Designing a minibinder against an HNH endonuclease

The target was an HNH endonuclease: MALTKKQRAILREKFGGKCAYCGCELPDRWHADHAAPVIRRYTTHIDPVTRILRWTPTGESHYPERDNDGNMFPACPQCNLYKSSADVEGFRTMIERDFAAQINRSQALRAAQRFGQLHVTPEPIVFWFEKFEQLAAPTAQEQK

The starting minibinder had this sequence: MVEIIMPEEEESISLDELLRIKEEENVDLIKIKQIDSEGDLLYPVIIDLSGEKPTVYVAENPDSKSKPLGAVN

Predicted complex (target, then binder):
Amino acid sequence: MALTKKQRAILREKFGGKCAYCGCELPDRWHADHAAPVIRRYTTHIDPVTRILRWTPTGESHYPERDNDGNMFPACPQCNLYKSSADVEGFRTMIERDFAAQINRSQALRAAQRFGQLHVTPEPIVFWFEKFEQLAAPTAQEQK
Amino acid sequence: MVEIIMPEEEESISLDELLRIKEEENVDLIKIKQIDSEGDLLYPVIIDLSGEKPTVYVAENPDSKSKPLGAVN
């Protein structure tokens, strides 16, 4: 179900007015994202003359329960496009894997690394919403 | 999986083009990111070419009002 104008205004501020993933200040053109995707299945038909593939919904929906406020994150256009149909852990894995692949395919990046102009840190990707939630959580050091 | 980007005004794709990509890239899954004129994501469409008949999955976009690429009523 599409978000109302009021719902979008609330969502924009969910993580301090910043993209849930990269933490940039949200531009005026930003997007609501299902952090974990809702997937619909379609059946296909092939036009016998043009060979154009068309598809129609089967009515089957995977994970319809994910269409709720808790699964809605504000995202900048770049993160929204890159993440696309991935869930959060899938997106984290994509970023890490794609970076490794680019290094392996680029003589220039490998040389930059060997000559000290590029430093790759071993730290895992941590999204802004994870940092934001940690700042809001009680220090439970509490817990030990 | 191979990802391709298709602008909103491209309303269809041929099976022959999908099969060409499958063979050239040696993949069974193709993700199409449908984008608007600003370059923003409208719908990610996943096409599974592993079976006899293609199967299509579409991730819902809470911001989009348009139909996914290739969909008919």
């Amino acid at each position: 179900m599409a978000l109302t104008k009021k719902q979008r205004a609330i969502l924009r501020e969910k993580f301090g007015g910043k993209c849930a993933y990269c933490g940039c200040e949200l531009p005026d053109r930003w997007h609501a994202d299902h952090a974990a995707p809702v997937i619909r299945r379609y059946t296909t038909h092939i036009d016998p003359v043009t060979r154009i593939l068309r598809w129609t919904p089967t009515g089957e929906s995977h994970y319809p329960e994910r269409d709720n406020d808790g699964n809605m994150f504000p995202a900048c256009p770049q993160c929204n496009l890159y993440k696309s149909s991935a869930d959060v852990e899938g997106f984290r894995t994509m970023i890490e894997r794609d970076f490794a692949a680019q290094i392996n395919r680029s003589q220039a990046l490998r040389a930059a690394q060997r000559f000290g102009q590029l430093h790759v840190t071993p730290e895992p990707i941590v999204f802004w919403f994870e940092k934001f939630e940690q700042l809001a959580a009680p220090t439970a050091q509490e817990q030990k | 999986m191979v990802e391709i980007i298709m602008p909103e005004e491209e309303e269809s794709i041929s099976l022959d083009e999908l099969l060409r990509i499958k063979e050239e890239e040696n993949v069974d899954l193709i993700k199409i990111k449908q984008i608007d004129s600003e370059g923003d994501l409208l719908y990610p469409v996943i096409i599974d070419l592993s079976g006899e008949k293609p199967t299509v999955y579409v991730a819902e976009n809470p911001d989009s009002k348009s139909k996914p690429l290739g969909a008919v009523n």

Every structure and every effect on binding described here was computed rather than measured.

1. The first mutant carried P44T and K65D, and it scored above the starting design. Binder position 44, on the third strand, lay against the target's S84 and S85 as either proline or threonine. Threonine generally suits a strand better than proline does, and its hydroxyl is a reasonable neighbor for serines. Binder position 65, in a loop, only grazed the target's A2 with either charge. The contacts therefore did not explain the gain or show which edit mattered. Both were kept, and this mutant became the baseline, the design that the next mutant was built on and compared with.

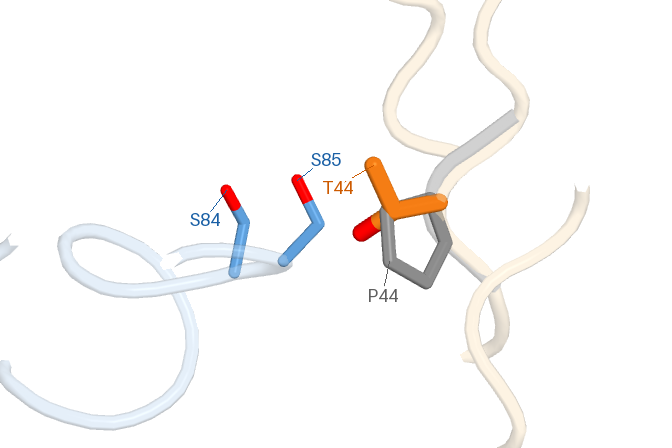
P44T beside the target's S84 and S85, with the old side chain in gray, the new one in orange and target residues in blue. Throughout, dashed lines are the polar contacts of just the one model drawn; the text follows the consensus of the predictions, so the two can differ.

2. Next came N61S and P62L, in the loop after the binder's fourth strand, and the modelled interface deteriorated sharply. The binder's P62 had nestled among the target's A32, D33, H34 and M72, whereas leucine left that patch for the target's H31. Serine, like the asparagine it replaced, made only glancing contact. Nearby, the binder's E60 lost its backbone hydrogen bond to the target's V38, which suggested that the loop as a whole had come unseated. The baseline stayed as it was.

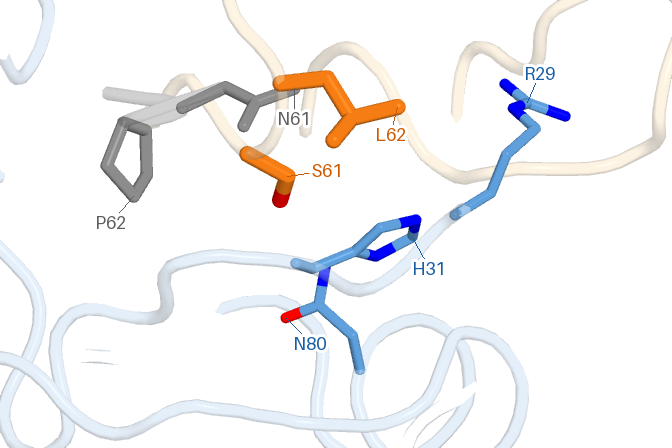
P62L and N61S near the target's R29, H31 and N80, with the baseline overlaid on the mutant's pose.

3. N61S and P62L were then combined with L69F, and this mutant was predicted to improve binding. Here the binder's L62 occupied the patch that proline had covered and also reached the target's L3. Backbone hydrogen bonds formed from binder S61 to target M1 and from binder L62 to target L3, tying the loop to the start of the target chain. At binder loop position 69, phenylalanine kept leucine's packing and backbone hydrogen bond with the target's W55. Only L69F separated this mutant from the previous one, so it made the difference in this setting. An aromatic ring may have suited the tryptophan better, though the contacts did not show how that would settle residues 61 and 62. All three edits entered the baseline.

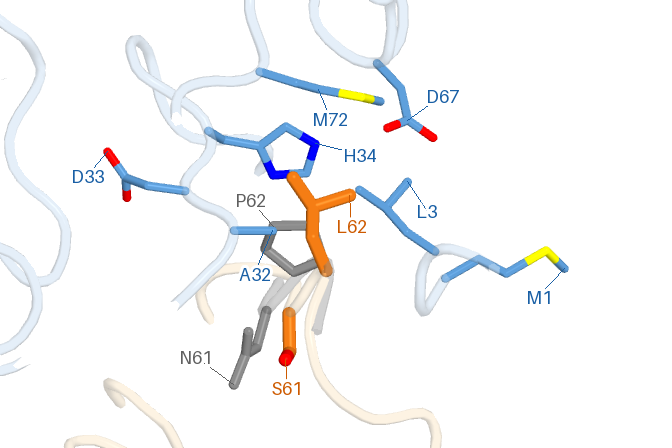
P62L and N61S with the target's M1, L3, A32, D33, H34 and M72.

4. With E60I and K67E, the modelled interface improved. The glutamate at binder loop position 60 had formed a salt bridge with the target's R40, but in the starting design it also lay near the like charge of the target's D67. Isoleucine gave up the salt bridge, kept the backbone hydrogen bond to the target's V38 and the packing against V38 and R40, and added contact with the target's H34. A nonpolar side chain may thus have fitted more snugly while removing a repulsion. Further along the loop, the binder's K67 had had no steady partner, whereas E67 hydrogen-bonded to the target's Y42. Either edit could have supplied the gain, and both were carried forward.

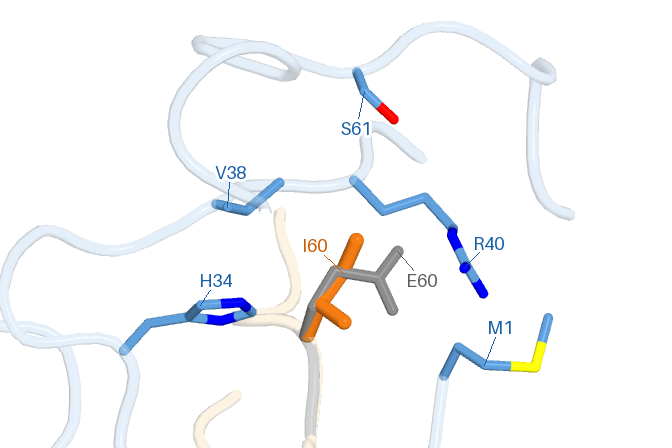
E60I with the target's H34, V38 and R40.

5. A mutant with E11Q and L62F scored far below the baseline. Phenylalanine covered the same target patch as leucine, but the backbone hydrogen bond to the target's L3 was gone, and the binder's D65 no longer rested against the target's A2. The larger ring may have nudged the loop away from that end of the target. In another binder loop, Q11 lost the faint contact that glutamate had made with the target's R54. Neither edit was kept.

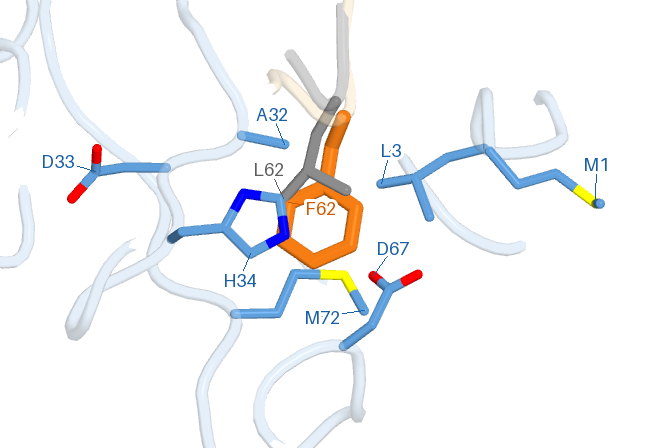
L62F among the target's L3, A32, D33, H34 and M72.

6. S12G with D40N was predicted to weaken binding. The binder's D40, in a loop, had touched the target's R29, H31 and P77, forming a salt bridge with the arginine and a hydrogen bond with the histidine. Asparagine, similar in shape but neutral, kept the hydrogen bond and lost both the salt bridge and the proline contact. The binder's D36 and E38 paired with R29 instead, apparently without making up the difference. Glycine at binder loop position 12 shed a marginal contact with the target's R54 and may also have loosened the chain. The baseline was retained.

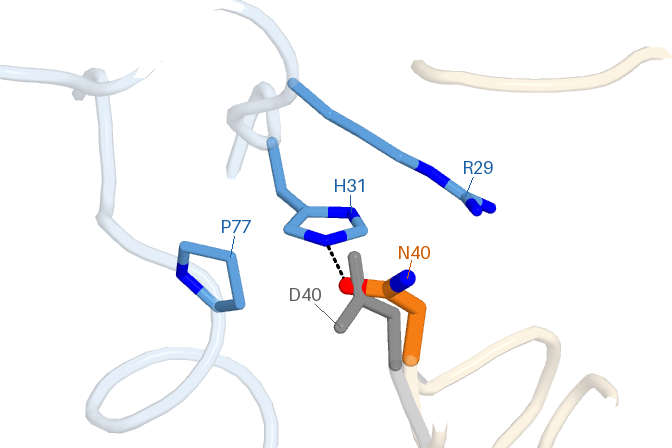
D40N beside the target's R29, H31 and P77.

7. Together, S14P, K31R and D65S made the binder far less likely to bind, by the model. No reliable placement on the target emerged, so only the old contacts offered clues. The binder's K31, on the second strand, had hydrogen-bonded to the target's S84 and S85, and its D65 to the backbone of the target's A2. The binder's S14 had made little contact itself, but its neighbors I13 and L15 paired with the target backbone at L53 and R51, an arrangement that proline might distort. The blame could not be divided, and all three edits were dropped.

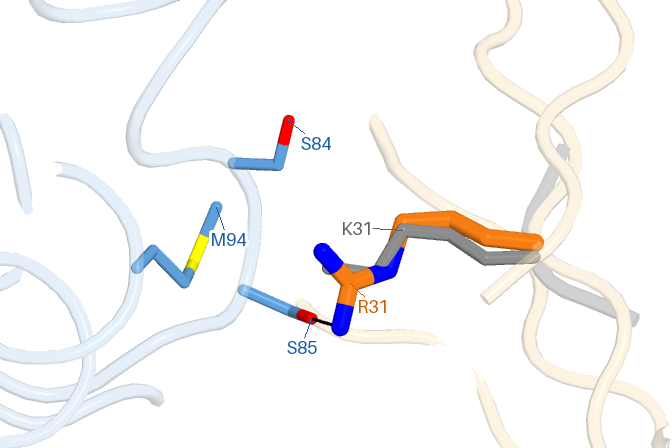
K31R with the target's S84, S85 and M94.

8. The combination of V58N, L62F and A71F scored below the baseline. The binder's V58, on the fourth strand, had paired its backbone with the target's R40 and leaned on the target's Y42. In the mutant the binder shifted, and N58 hydrogen-bonded to the target's S85 instead. The binder's F62 moved over to the target's H31, P77 and L81, while its K31 let go of the target's serines. New contacts, including one between binder loop residue F71 and target W55, did not appear to repay these losses. The edits were set aside.

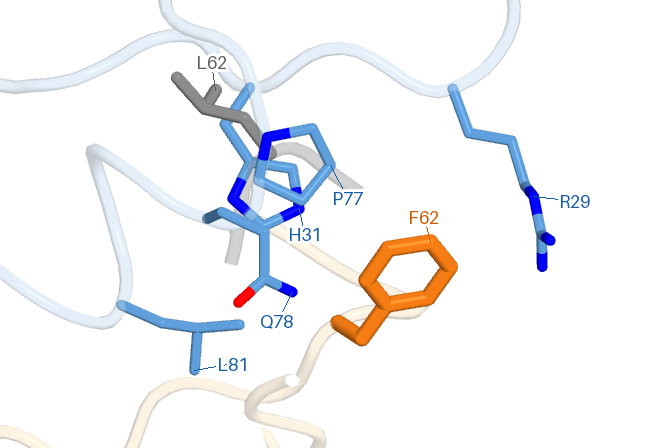
L62F near the target's H31, P77, Q78 and L81, with the baseline overlaid on the mutant's pose.

9. D40I and N73H were predicted to impair binding. Isoleucine still touched the target's R29 and P77, but a hydrocarbon side chain could offer neither the salt bridge to R29 nor the hydrogen bond to the target's H31. At the binder's tail, H73 lost the light contact that asparagine had made with the target's T56. As with D40N, neighboring binder acids took up the arginine and the mutant still fell short, which suggested that a carboxylate was useful at position 40 specifically. The baseline did not change.

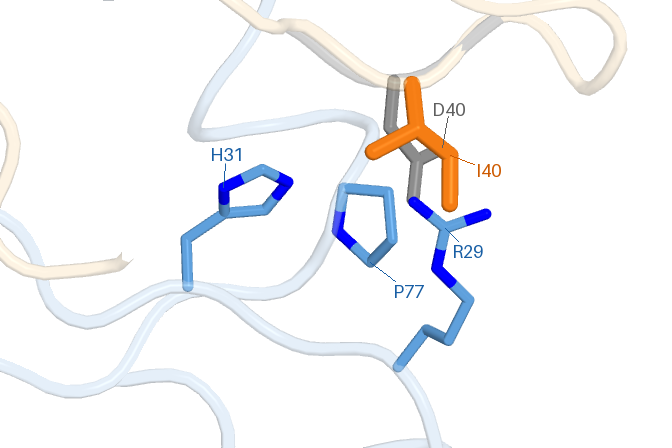
D40I beside the target's R29, H31 and P77.

10. The mutant bearing S14E and A59E scored far below the baseline. The model could not position it with confidence, leaving the new contacts unknown. The binder's A59, on the fourth strand, had sat directly against the target's S85, and a long, charged side chain may have found neither room nor a partner there. S14E, in the binder loop that skirted the target's R51 to L53, could also have contributed. Both were discarded.

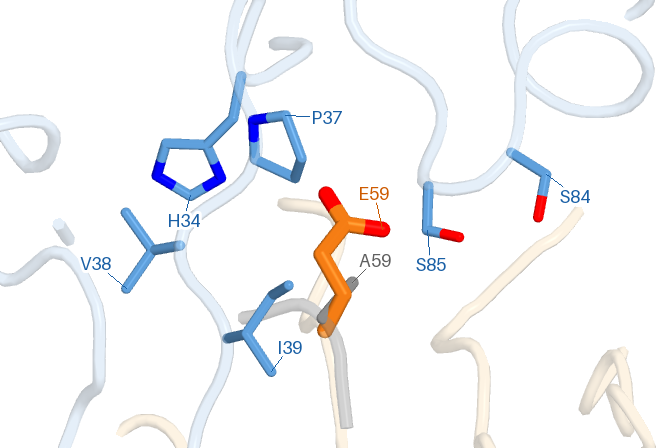
A59E with the target's H34, P37, V38, I39, S84 and S85.

11. E38D paired with P54W was predicted to weaken binding greatly. Again there was no trustworthy bound structure to inspect. In the baseline, the binder's loop residue E38 had lain along the target's R29, and aspartate would keep its charge but shorten its reach. The binder's P54, just before the fourth strand, had touched the target's L53 and made a backbone hydrogen bond to the target's T44. Exchanging a compact, rigid residue for tryptophan was chemically the more drastic edit, although its effect was not isolated. Neither went forward.

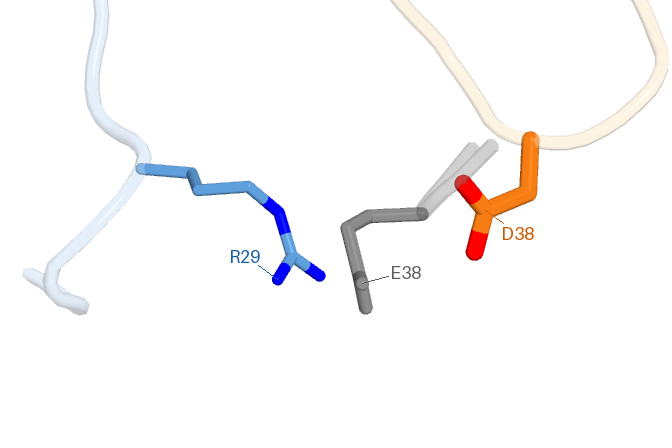
E38D beside the target's R29.

12. With T44S and F69Y, the modelled interface deteriorated markedly. Serine at binder position 44, lacking threonine's methyl group, only brushed the target's S84 and S85. Tyrosine at binder position 69 kept the backbone hydrogen bond to the target's W55 but no longer packed against it, perhaps because the added hydroxyl favored another ring position. The hydrogen bond between binder S61 and target M1 also disappeared. These seemingly conservative edits had thinned the packing at both sites, and the baseline stood.

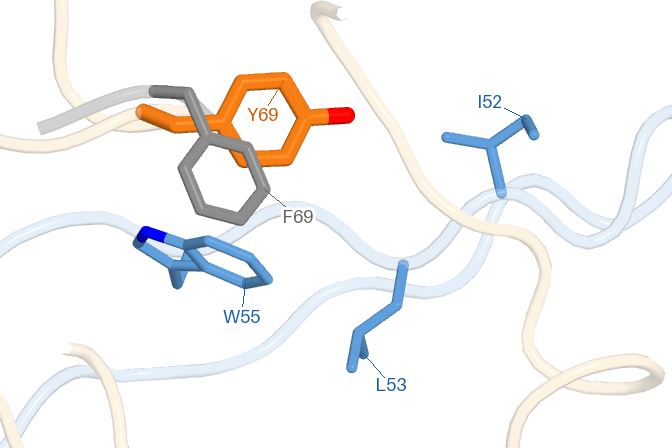
F69Y with the target's I52, L53 and W55.

13. L62I and A71L left the binder less likely to bind, by the model. Isoleucine reached the same target residues as leucine, yet the backbone hydrogen bond to the target's L3 was lost, along with the bonds from binder S61 and D65 to the target's M1 and A2. Isoleucine branches closer to the backbone and may have disfavored the loop shape that those bonds needed. The binder's L71 made firmer contact with the target's Y42 than alanine had, but the pair was not adopted.

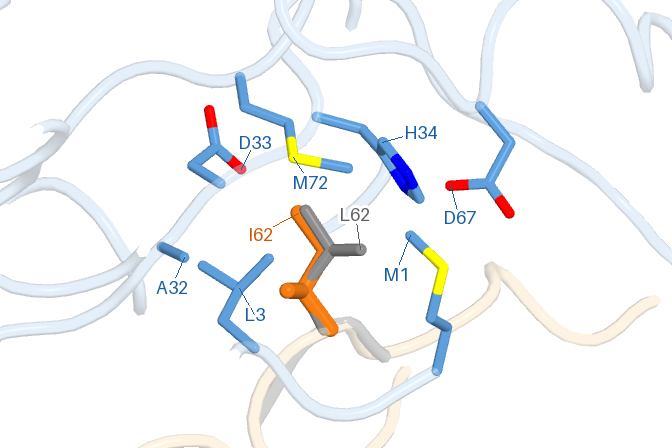
L62I among the target's M1, L3, A32, D33, H34 and M72.

14. P54Q, L62F and S64K together were predicted to impair binding severely. The mutant had no dependable pose, so contacts could not explain the result. The edits removed the binder proline that had met the target's L53, enlarged the leucine seated by the target's H34 and M72, and put a positive charge where a loop serine had skimmed the target's A2. Other mutants edited at binder position 54 or carrying F62 had also lost ground, though always with accompanying edits. None of the three was kept.

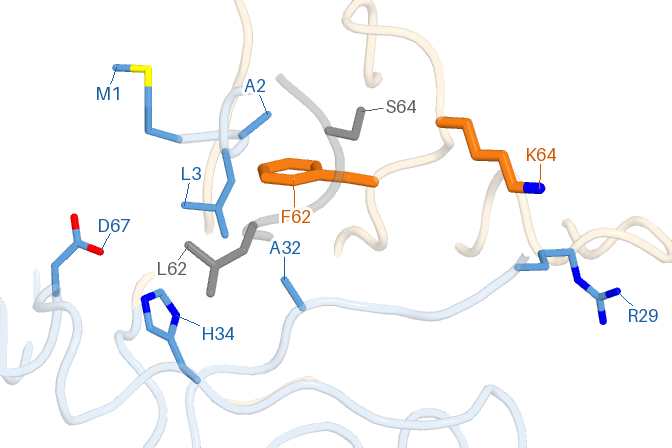
L62F and S64K near the target's M1, A2, L3, A32 and H34, with the mutant overlaid on the baseline's pose.

15. A mutant carrying D40V, P68S and N73D scored far below the baseline. Its placement on the target was also uncertain. Valine could not have reproduced the polar bonds between the binder's D40 and the target's R29 and H31. The binder's P68 and N73 had been only lightly engaged, the former with the target's Y42 and W55 and the latter with its T56, although the proline may have helped hold the neighboring F69 in place. The baseline remained.

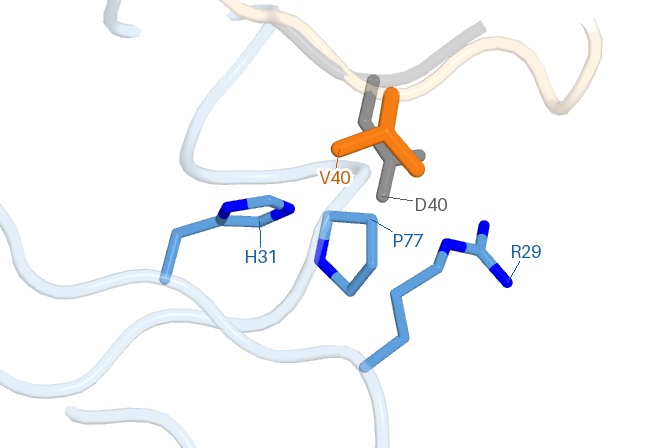
D40V near the target's R29, H31 and P77, with the mutant overlaid on the baseline's pose.

16. When F69Q and A71G were introduced, the modelled interface deteriorated greatly. Glutamine lay against the target's T56, losing both the packing and the backbone hydrogen bond that phenylalanine had made with the target's W55. Glycine, like alanine, made only passing contact. The binder's I47 also came away from W55, and its K53 from the target's T44. This was consistent with a need for nonpolar packing around the tryptophan, though glycine's flexibility may have played a part. Both edits were rejected.

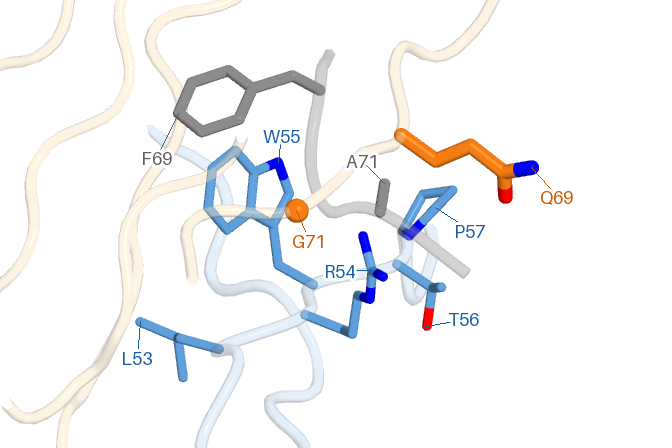
F69Q and A71G near the target's L53, R54, W55 and T56, with the baseline overlaid on the mutant's pose.

17. V56I with S61W was predicted to weaken binding substantially. On the binder's fourth strand, isoleucine preserved valine's backbone pairing with the target's Y42 and its packing against the target's Y42, T44 and W55, although the binder's I47 lost touch with W55. Tryptophan at binder position 61 gave up the backbone hydrogen bond to the target's M1, and the adjacent L62 lost its bond to the target's L3. Excess bulk in the loop was a plausible cause, but crowding by I56 could not be excluded. Neither edit was retained.

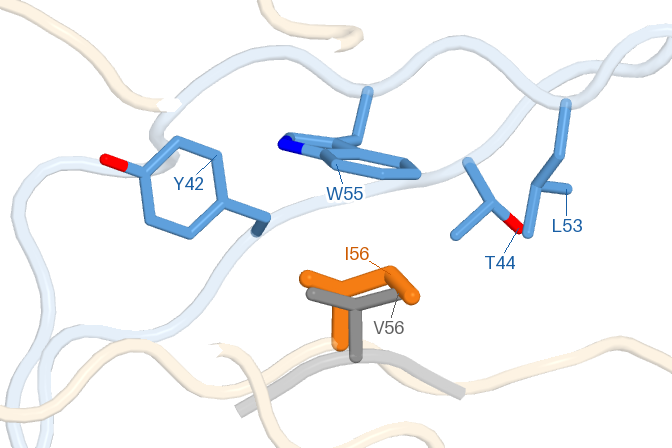
V56I with the target's Y42, T44, L53 and W55.

The best design overall was the fourth mutant, which carried P44T, E60I, N61S, P62L, K65D, K67E and L69F. It scored far above the starting design, and its interface was predicted with confidence.

Its sequence was: MVEIIMPEEEESISLDELLRIKEEENVDLIKIKQIDSEGDLLYTVIIDLSGEKPTVYVAISLDSDSEPFGAVN

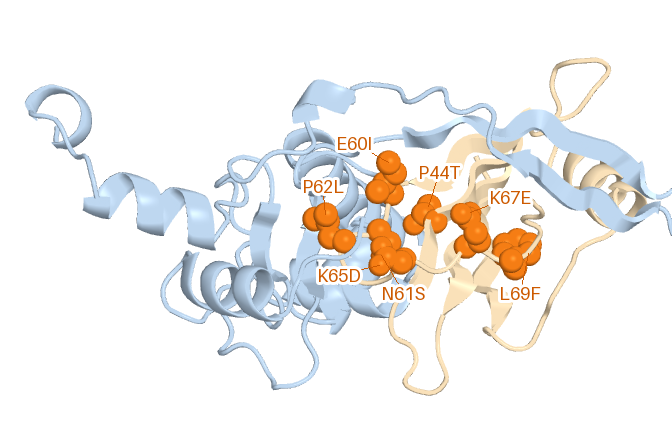
The whole final complex, with the target in pale blue, the binder in pale orange and the side chains that differ from the start as orange spheres.

So what did this target want from a binder? The predictions favored backbone pairing supported by closely fitted nonpolar side chains. Binder V56, V58 and I60 paired with the target's Y42, R40 and V38, while binder I13 and L15 paired with the target's L53 and R51. The target's W55 was surrounded by binder V45, I47, V56 and F69, and its backbone was held by binder G70 and V72. At binder position 62, the predictions favored leucine on the target's patch around H34 and M72, with a small serine beside it and both bonded to the start of the target chain. That arrangement appeared only once F69 was present.

Around this core, the favored design placed polar groups opposite specific partners: binder D40 at the target's R29 and H31, binder D63 at the target's R8, binder K31 at the target's S84 and S85, and binder E67 at the target's Y42. It also kept threonine at binder position 44, proline at 54 and a small alanine at 59.

The predictions argued against removing the binder's acid at 40, placing phenylalanine or isoleucine at 62, making 58 or 69 more polar, or adding bulk at 54, 59 or 61. Because these edits came in combinations, each warning remained an inference. Across the mutants, new contacts elsewhere did not make up for lost backbone hydrogen bonds or lost packing around the target's W55.